Engineer: The target is a class I SAM-dependent methyltransferase from Verrucomicrobiae.

Target sequence: MTDEEPASDGRNEQNKSAWDSLYAQTDGPVWGDPIPFVKEFAEKLAEQFSADSKLLDAAAGEGRHTPLLIDLPGETYACDGAEHALEKLQTLSDNLKTRLCDLSETGFEDGQFDFVLLIDTIETLPNVEKGMAEMNRILKPGGLLLCNIPGEEDNIAGENMEDCGVPDEDSYWYDDRYYYRFFEEEEAIQMVNAAGFSVVENVMRTWTEKPHPHFREKEHDHTSRVFLLKKRG

Starting minibinder: MSIVEIIERFFEDNGNYEALELFKELVENADEEDLEKFERQFEQFVAHLEKQKDKLSPEEYEKLVKKVLRRFERALERYLKKAEERR

Predicted complex (target, then binder):
Amino acid sequence: MTDEEPASDGRNEQNKSAWDSLYAQTDGPVWGDPIPFVKEFAEKLAEQFSADSKLLDAAAGEGRHTPLLIDLPGETYACDGAEHALEKLQTLSDNLKTRLCDLSETGFEDGQFDFVLLIDTIETLPNVEKGMAEMNRILKPGGLLLCNIPGEEDNIAGENMEDCGVPDEDSYWYDDRYYYRFFEEEEAIQMVNAAGFSVVENVMRTWTEKPHPHFREKEHDHTSRVFLLKKRG
Amino acid sequence: MSIVEIIERFFEDNGNYEALELFKELVENADEEDLEKFERQFEQFVAHLEKQKDKLSPEEYEKLVKKVLRRFERALERYLKKAEERR
């Protein structure tokens, strides 16, 4: 019974299809303004980058946070697995380099980036270990990863969440379509360490979101654990 | 013994009287499909607990049991909310 392979391929395909459909059916922005903690950290880190730096907004969606990286010194890249999100990304700036990519296998070179942004994504990855290993691979030694990893304290945990039925994995289908997995703090720390990262910062942030068309159509709060990570050697 | 009686005994044996109350309400009020989904989840999770009991320290096992009970409570609350909204 527990030897049953997780339906990660089937869950991956269902989840990817749901996200792409969201972007396909929405003419305007789904997400709105940048999340406050992303702006906060981008501003704090700005002095660490130069014209030679390479920065990636990974799983950028329609590019909600991508302008924050474009405003930093260096060359900005963005990628997402949803074709309709990529179409929106490609319109943001002539200087933005975009790629359609699976986070478990992005196609970027080893050690390509000085900084990777991975926002509201880890909780949506059925094979999070492969995704995190890929983020580690594409970062330079000493490179930085900014991400958030929510636990059950996040407001979305009280929404329409059907348990995936996997005893070892605190995972759910939000609105019967979107994969979500929650992590306790100790679990999240162990995961990022196992992926080859050291924790530079670990803080809780709470913010309010405006309604998201076709996704969460009411004003809502989020609480998420924010990690600033550094690739070990 | 029926699956319903097995589930009630499980909650009683673990002292989780809140979940026991929710489950009894589910049996009376939820759609048959939702009750069957909960029963399948219950069987899968309890089978997992049985496999892990000898592999984990007592502290680790107790933590796992608490996590499983919390997931049962969440599922019960969700299905009962669905039943109330249909009425």

Analyst: Every structure and every change in binding here is a prediction, not a measurement.

Engineer: What do H48E in the binder's helix 3 and R70S in helix 4 do?

Analyst: Predicted binding is far weaker, with no reliable pose. His48 originally touches target Pro167 and Asp168, while Arg70 forms salt bridges with target Glu152 and Glu184. Adding an acid and removing a base probably suits this acidic surface poorly.

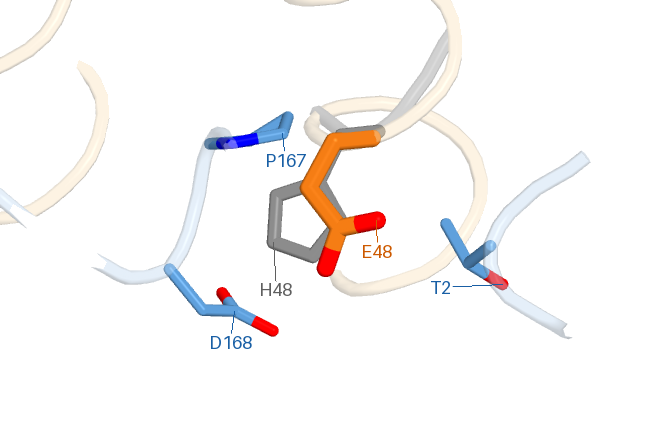
H48E near target Pro167 and Asp168, with the old side chain gray, the new one orange and target residues blue. The close-ups each come from a single predicted structure, whose polar contacts are dashed; the text counts only contacts that most of the models share.

Engineer: Back on the starting design, what about K67Q and R71M in helix 4?

Analyst: Computed binding drops sharply, leaving the binder's placement uncertain. Lys67 only grazes target Glu184, but Arg71 pairs with target Asp163 and Asp170 and hydrogen-bonds to the backbone of Val166, Pro167 and Glu169. Methionine can do neither, making R71M the likelier cause.

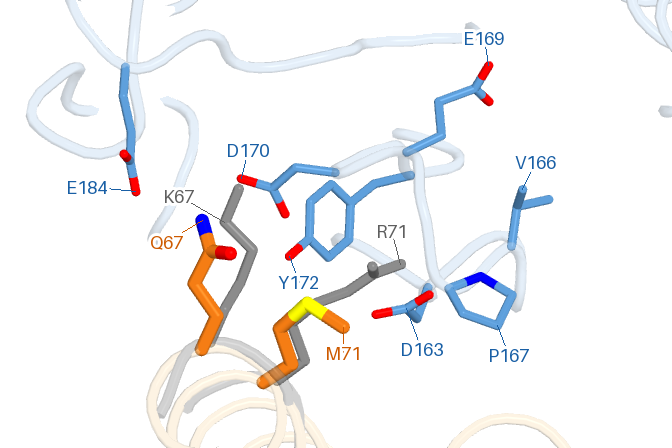
R71M and K67Q with target Asp163, Asp170 and Glu184.

Engineer: And F45M in helix 3 with Y79W in helix 4?

Analyst: That is a large predicted loss. Phe45 covers target Gly165, Val166 and Pro167, whereas methionine reaches only the proline, suggesting a flat ring fits this loop better. Trp79 also loses tyrosine's faint contact with target Glu162, and some polar contacts disappear elsewhere.

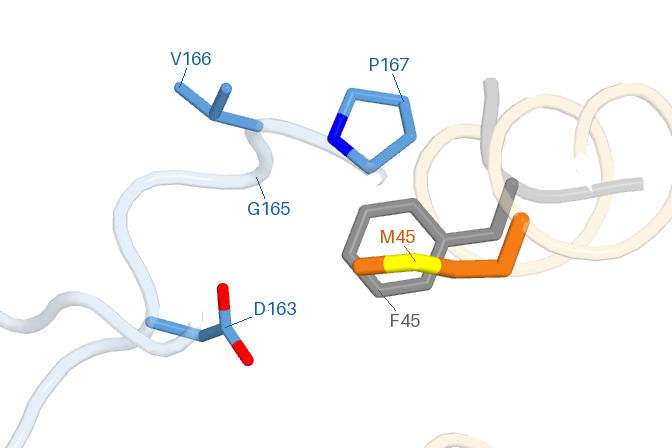
F45M beside target Gly165, Val166 and Pro167.

Engineer: How do H48Q and R71D fare?

Analyst: The candidate is far inferior by the score. Its new contacts cannot be assigned, but aspartate puts negative charge where arginine bridges target Asp163 and Asp170, so repulsion is plausible.

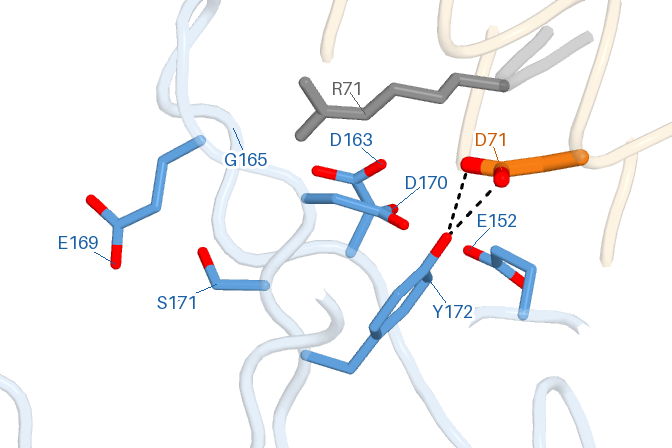
R71D with target Asp163, Glu169 and Asp170.

Engineer: What about F45T, R70Q and R78K together?

Analyst: They come out far behind in the prediction, without a dependable pose. Arg78, in helix 4, hydrogen-bonds to target Asn160 and the Met161 backbone, and pairs with Glu162 and Asp176. Lysine keeps the charge but offers fewer hydrogen bonds. The binder also loses Phe45's ring and Arg70's charge, so the cause is unresolved.

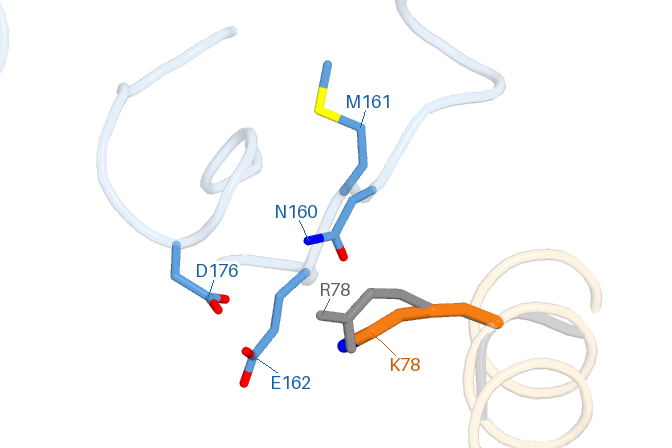
R78K near target Asn160, Met161, Glu162 and Asp176.

Engineer: And F45L with K51Q, both in helix 3?

Analyst: Predicted binding is much weaker, and no convincing complex emerges. Lys51 has no stable target contact, which points toward Phe45. Leucine is hydrophobic too, so shape may matter against the target's Gly165 to Pro167 stretch.

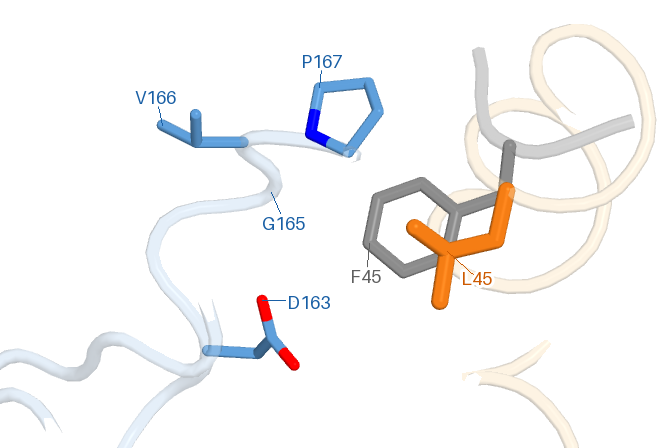
F45L alongside target Gly165, Val166 and Pro167.

Engineer: Still from the starting design, what happens with H48Y and R74Y?

Analyst: Computed binding goes up, making this the best design so far. Tyr48 rests against target Pro167 and Asp168, replacing histidine's hydrogen bond with packing. In helix 4, Tyr74 gives up arginine's salt bridge to target Glu152 and hydrogen bond to Tyr172, and lies against Gly158 and Tyr172. Broad ring contacts may outweigh the polar links lost here and elsewhere, though neither edit is tested alone.

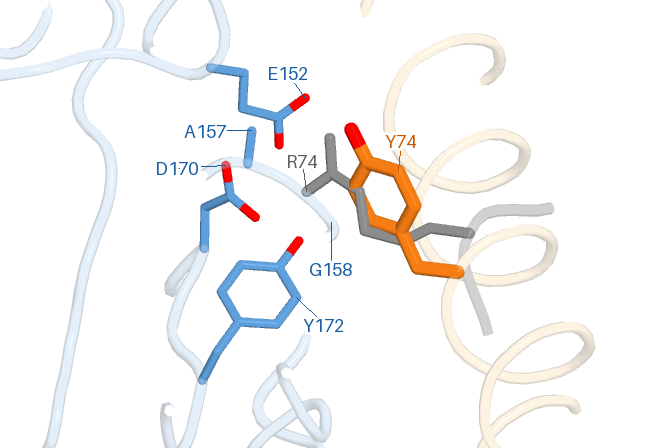
R74Y with target Glu152, Gly158 and Tyr172.

Engineer: Keeping both, what do V4K in helix 1, E43D in helix 3 and R78Y do?

Analyst: They bring a predicted gain, and all three carry forward. Binder positions 4 and 43 make no lasting target contact before or after. Tyr78 trades arginine's salt bridges for packing along target Asn160, Met161 and Glu162, plus a hydrogen bond to Asp176. Binder Tyr79 now leans on Glu162 too. Ring packing along this strand is a plausible explanation, but R78Y is not isolated.

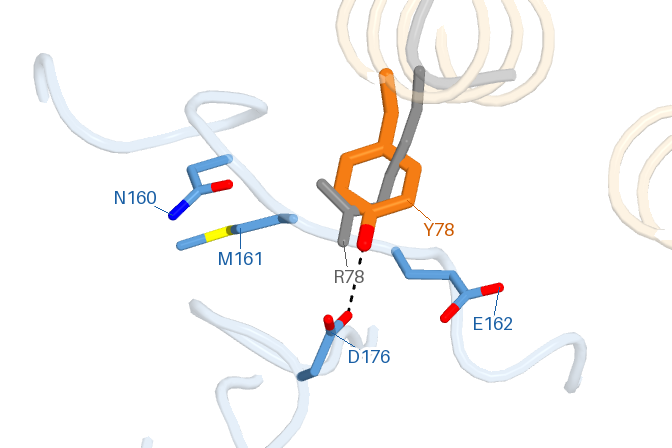
R78Y beside target Asn160, Met161, Glu162 and Asp176.

Engineer: From there, how about Q44K in helix 3 with Y74N?

Analyst: The candidate falls far behind in the prediction. Gln44 only brushes the target, while Lys44 gains a salt bridge to Asp163 and a hydrogen bond to the Glu169 backbone. However, Asn74 loses tyrosine's packing against target Ala157, Gly158 and Tyr172, the pose shifts, and binder Arg70 leaves target Glu152. The new bonds apparently cannot compensate.

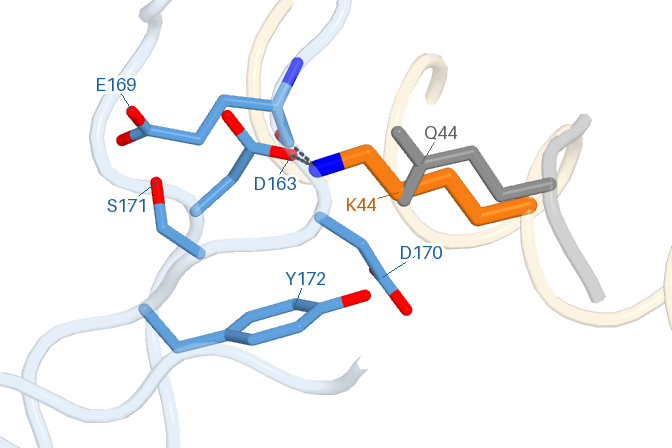
Q44K with target Asp163 and Glu169.

Engineer: What comes of K37E in helix 3 and K67V?

Analyst: Computed binding falls steeply, and the pose is unresolved. In the best design so far, Lys37 pairs with target Glu162, and Lys67 with target Glu184. Glutamate probably repels the former, and valine cannot form a salt bridge with the latter.

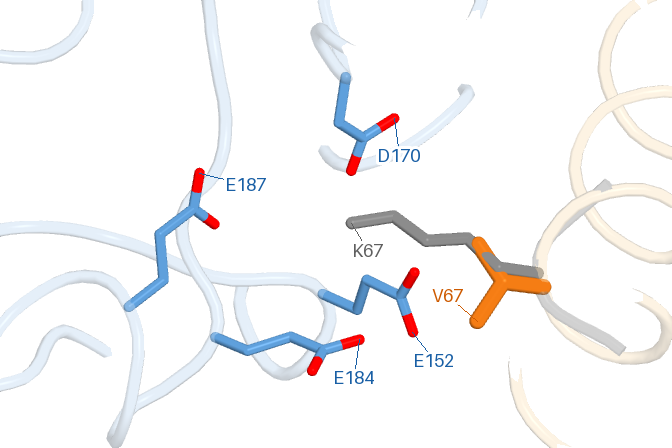
K67V near target Asp170 and Glu184.

Engineer: And R40K in helix 3 with Y78F?

Analyst: Predicted binding is about the same, so neither edit is kept. Binder position 40 stays out of steady contact. Phe78 retains the packing on target Asn160, Met161 and Glu162 without the Asp176 hydrogen bond, suggesting the ring matters more than its hydroxyl.

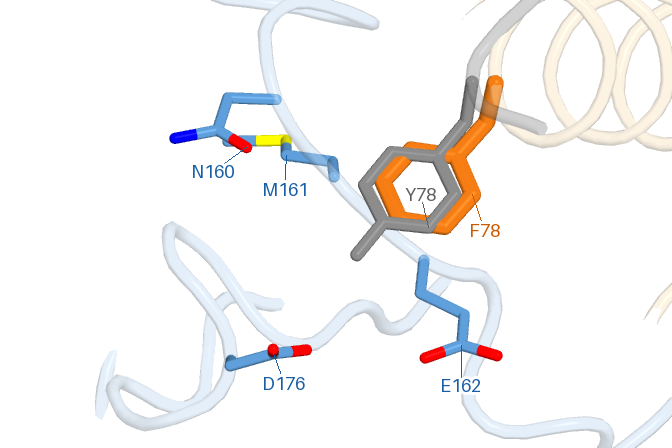
Y78F with target Asn160, Met161, Glu162 and Asp176.

Engineer: How does Q44N with R70A compare?

Analyst: It is far inferior by the score, with no trustworthy pose. Gln44 only skims target Gly165 and Pro167, whereas Arg70 lies against target Glu152 and pairs with its charge. Losing that long, basic side chain is the likelier problem.

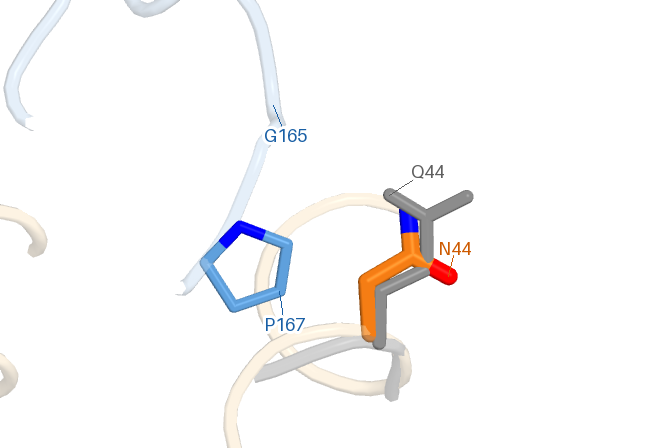
Q44N beside target Gly165 and Pro167.

Engineer: What about Q41L in helix 3 and E73R in helix 4?

Analyst: Predicted binding is stronger, and both join the best design so far. Leu41 keeps glutamine's packing against target Asp163 without its hydrogen bond. Binder Phe45 now reaches Asp163 as well, and Arg70 gains bonds to target Asp170 and Tyr172, while Lys67 leaves Asp170. Position 73 holds no steady contact either way, though its charge reversal may suit the acidic target. Either edit could be responsible.

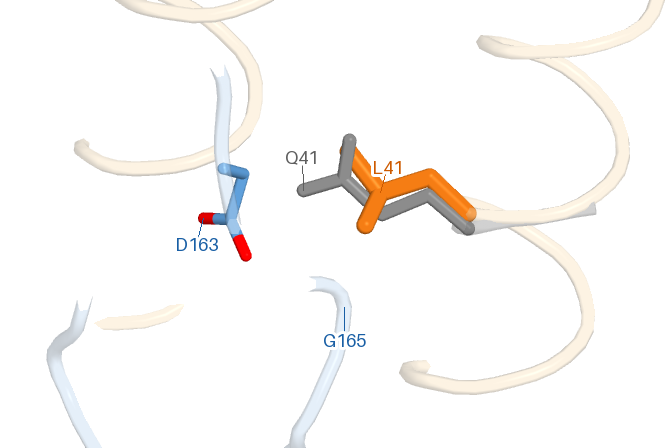
Q41L near target Asp163 and Gly165.

Engineer: On that design, what do I6K in helix 1 and N16D in a loop do?

Analyst: Computed binding is essentially level, and neither is retained. Both positions lack stable target contacts before and after.

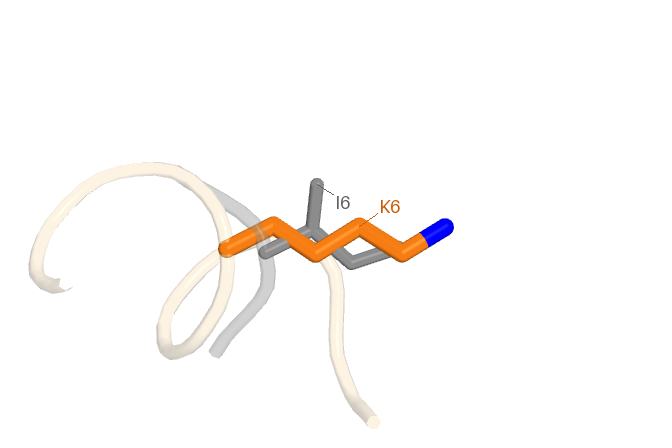
I6K, with no target residue close enough to draw.

Engineer: And R71A with Y74Q?

Analyst: The predicted loss is large, and the binder has no clear placement. Alanine cannot reproduce Arg71's network around target Asp163 and Asp170, and glutamine lacks the ring that covers target Ala157, Gly158 and Tyr172. Both may contribute.

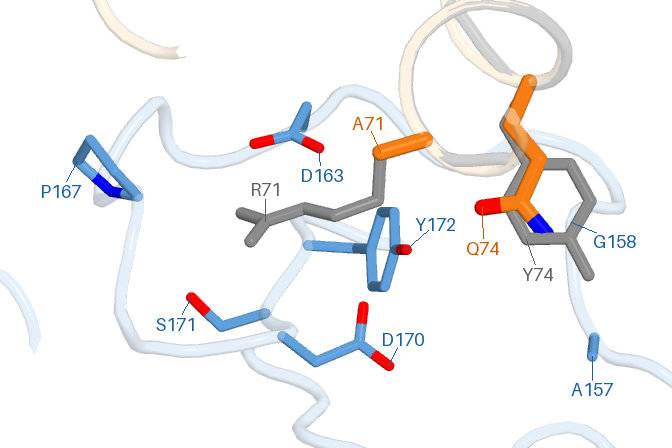
R71A and Y74Q with target Gly158, Asp163, Asp170 and Tyr172.

Engineer: What happens with F45Y, R71I and Y78E?

Analyst: Predicted binding is far weaker, with no credible pose. Isoleucine cannot supply Arg71's polar bonds, and Glu78 replaces a ring with an acid near target Glu162 and Asp176. These changes obscure whether binder position 45 tolerates tyrosine.

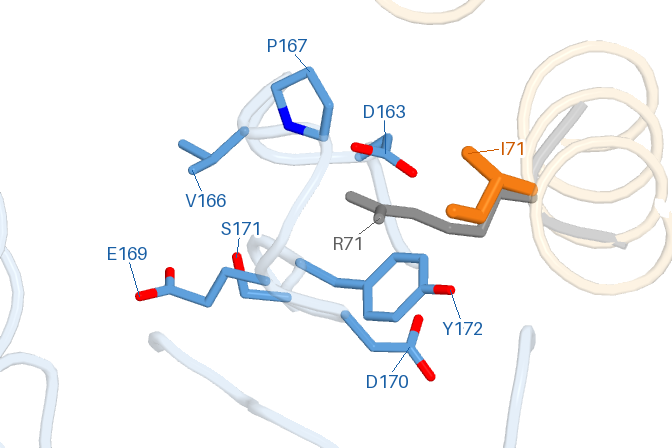
R71I near target Asp163, Glu169 and Asp170.

Engineer: How about K37R and F45I?

Analyst: This candidate comes out behind in the prediction. Arg37 preserves the salt bridge to target Glu162, but Ile45 scarcely reaches target Asp163 and Pro167, and binder Arg71 loses its salt bridge to target Asp170. A branched side chain seems a poor substitute for phenylalanine's flat face.

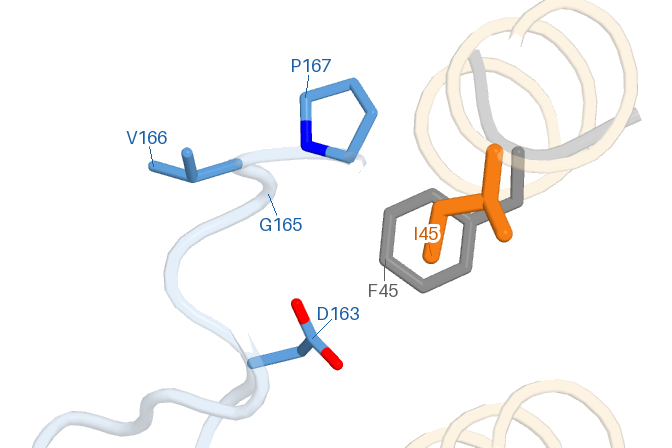
F45I with target Asp163, Gly165, Val166 and Pro167.

Engineer: And F45E with Y48W?

Analyst: Computed binding goes far down, and the new contacts are uncertain. Glutamate replaces Phe45's ring with negative charge near target Asp163, a likely penalty. The effect of a bulkier Trp48 at target Pro167 and Asp168 cannot be separated from that.

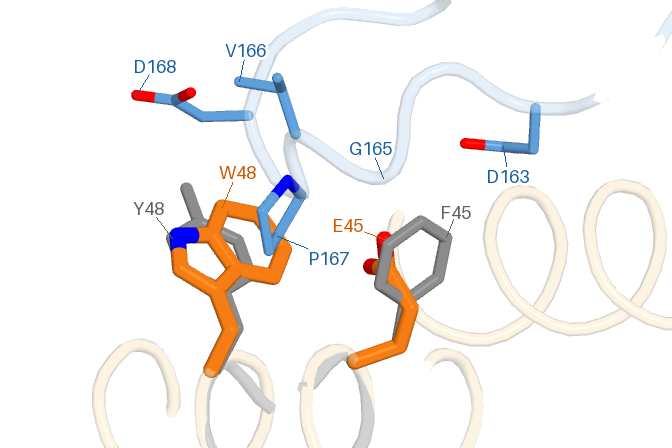
F45E and Y48W beside target Asp163, Pro167 and Asp168.

Engineer: Which design is best overall?

Analyst: The one carrying V4K, Q41L, E43D, H48Y, E73R, R74Y and R78Y. Its predicted binding is far stronger than the starting design's, and its interface is modelled with confidence.

Final sequence: MSIKEIIERFFEDNGNYEALELFKELVENADEEDLEKFERLFDQFVAYLEKQKDKLSPEEYEKLVKKVLRRFRYALEYYLKKAEERR

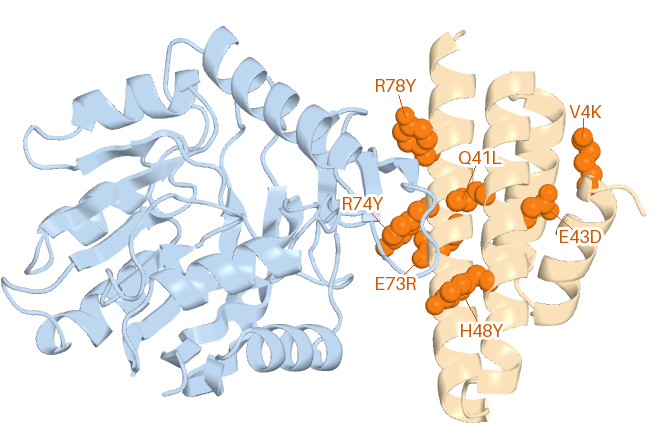
The final complex, with the target pale blue, the binder pale orange and side chains that differ from the start as orange spheres.

Engineer: What does this target want from a binder?

Analyst: The predictions favor basic side chains and aromatic rings on helices 3 and 4, facing the target's acidic loops and short strands. Binder Arg71 appears central, joining target Asp163, Asp170 and the backbone between them. Binder Arg70, Lys37 and Lys67 meet target Glu152, Glu162 and Glu184, respectively.

For packing, they favor binder Phe45 over target Gly165 to Pro167, Tyr48 against target Pro167 and Asp168, Tyr74 against target Gly158 and Tyr172, and tyrosine or phenylalanine at 78 along target Asn160 to Glu162. Leucine fits at binder position 41.

They disfavor candidates that remove Arg70 or Arg71, strip the ring from 45 or 74, or set acids opposite the target's acids. Because the edits come in groups, each of these preferences remains an inference.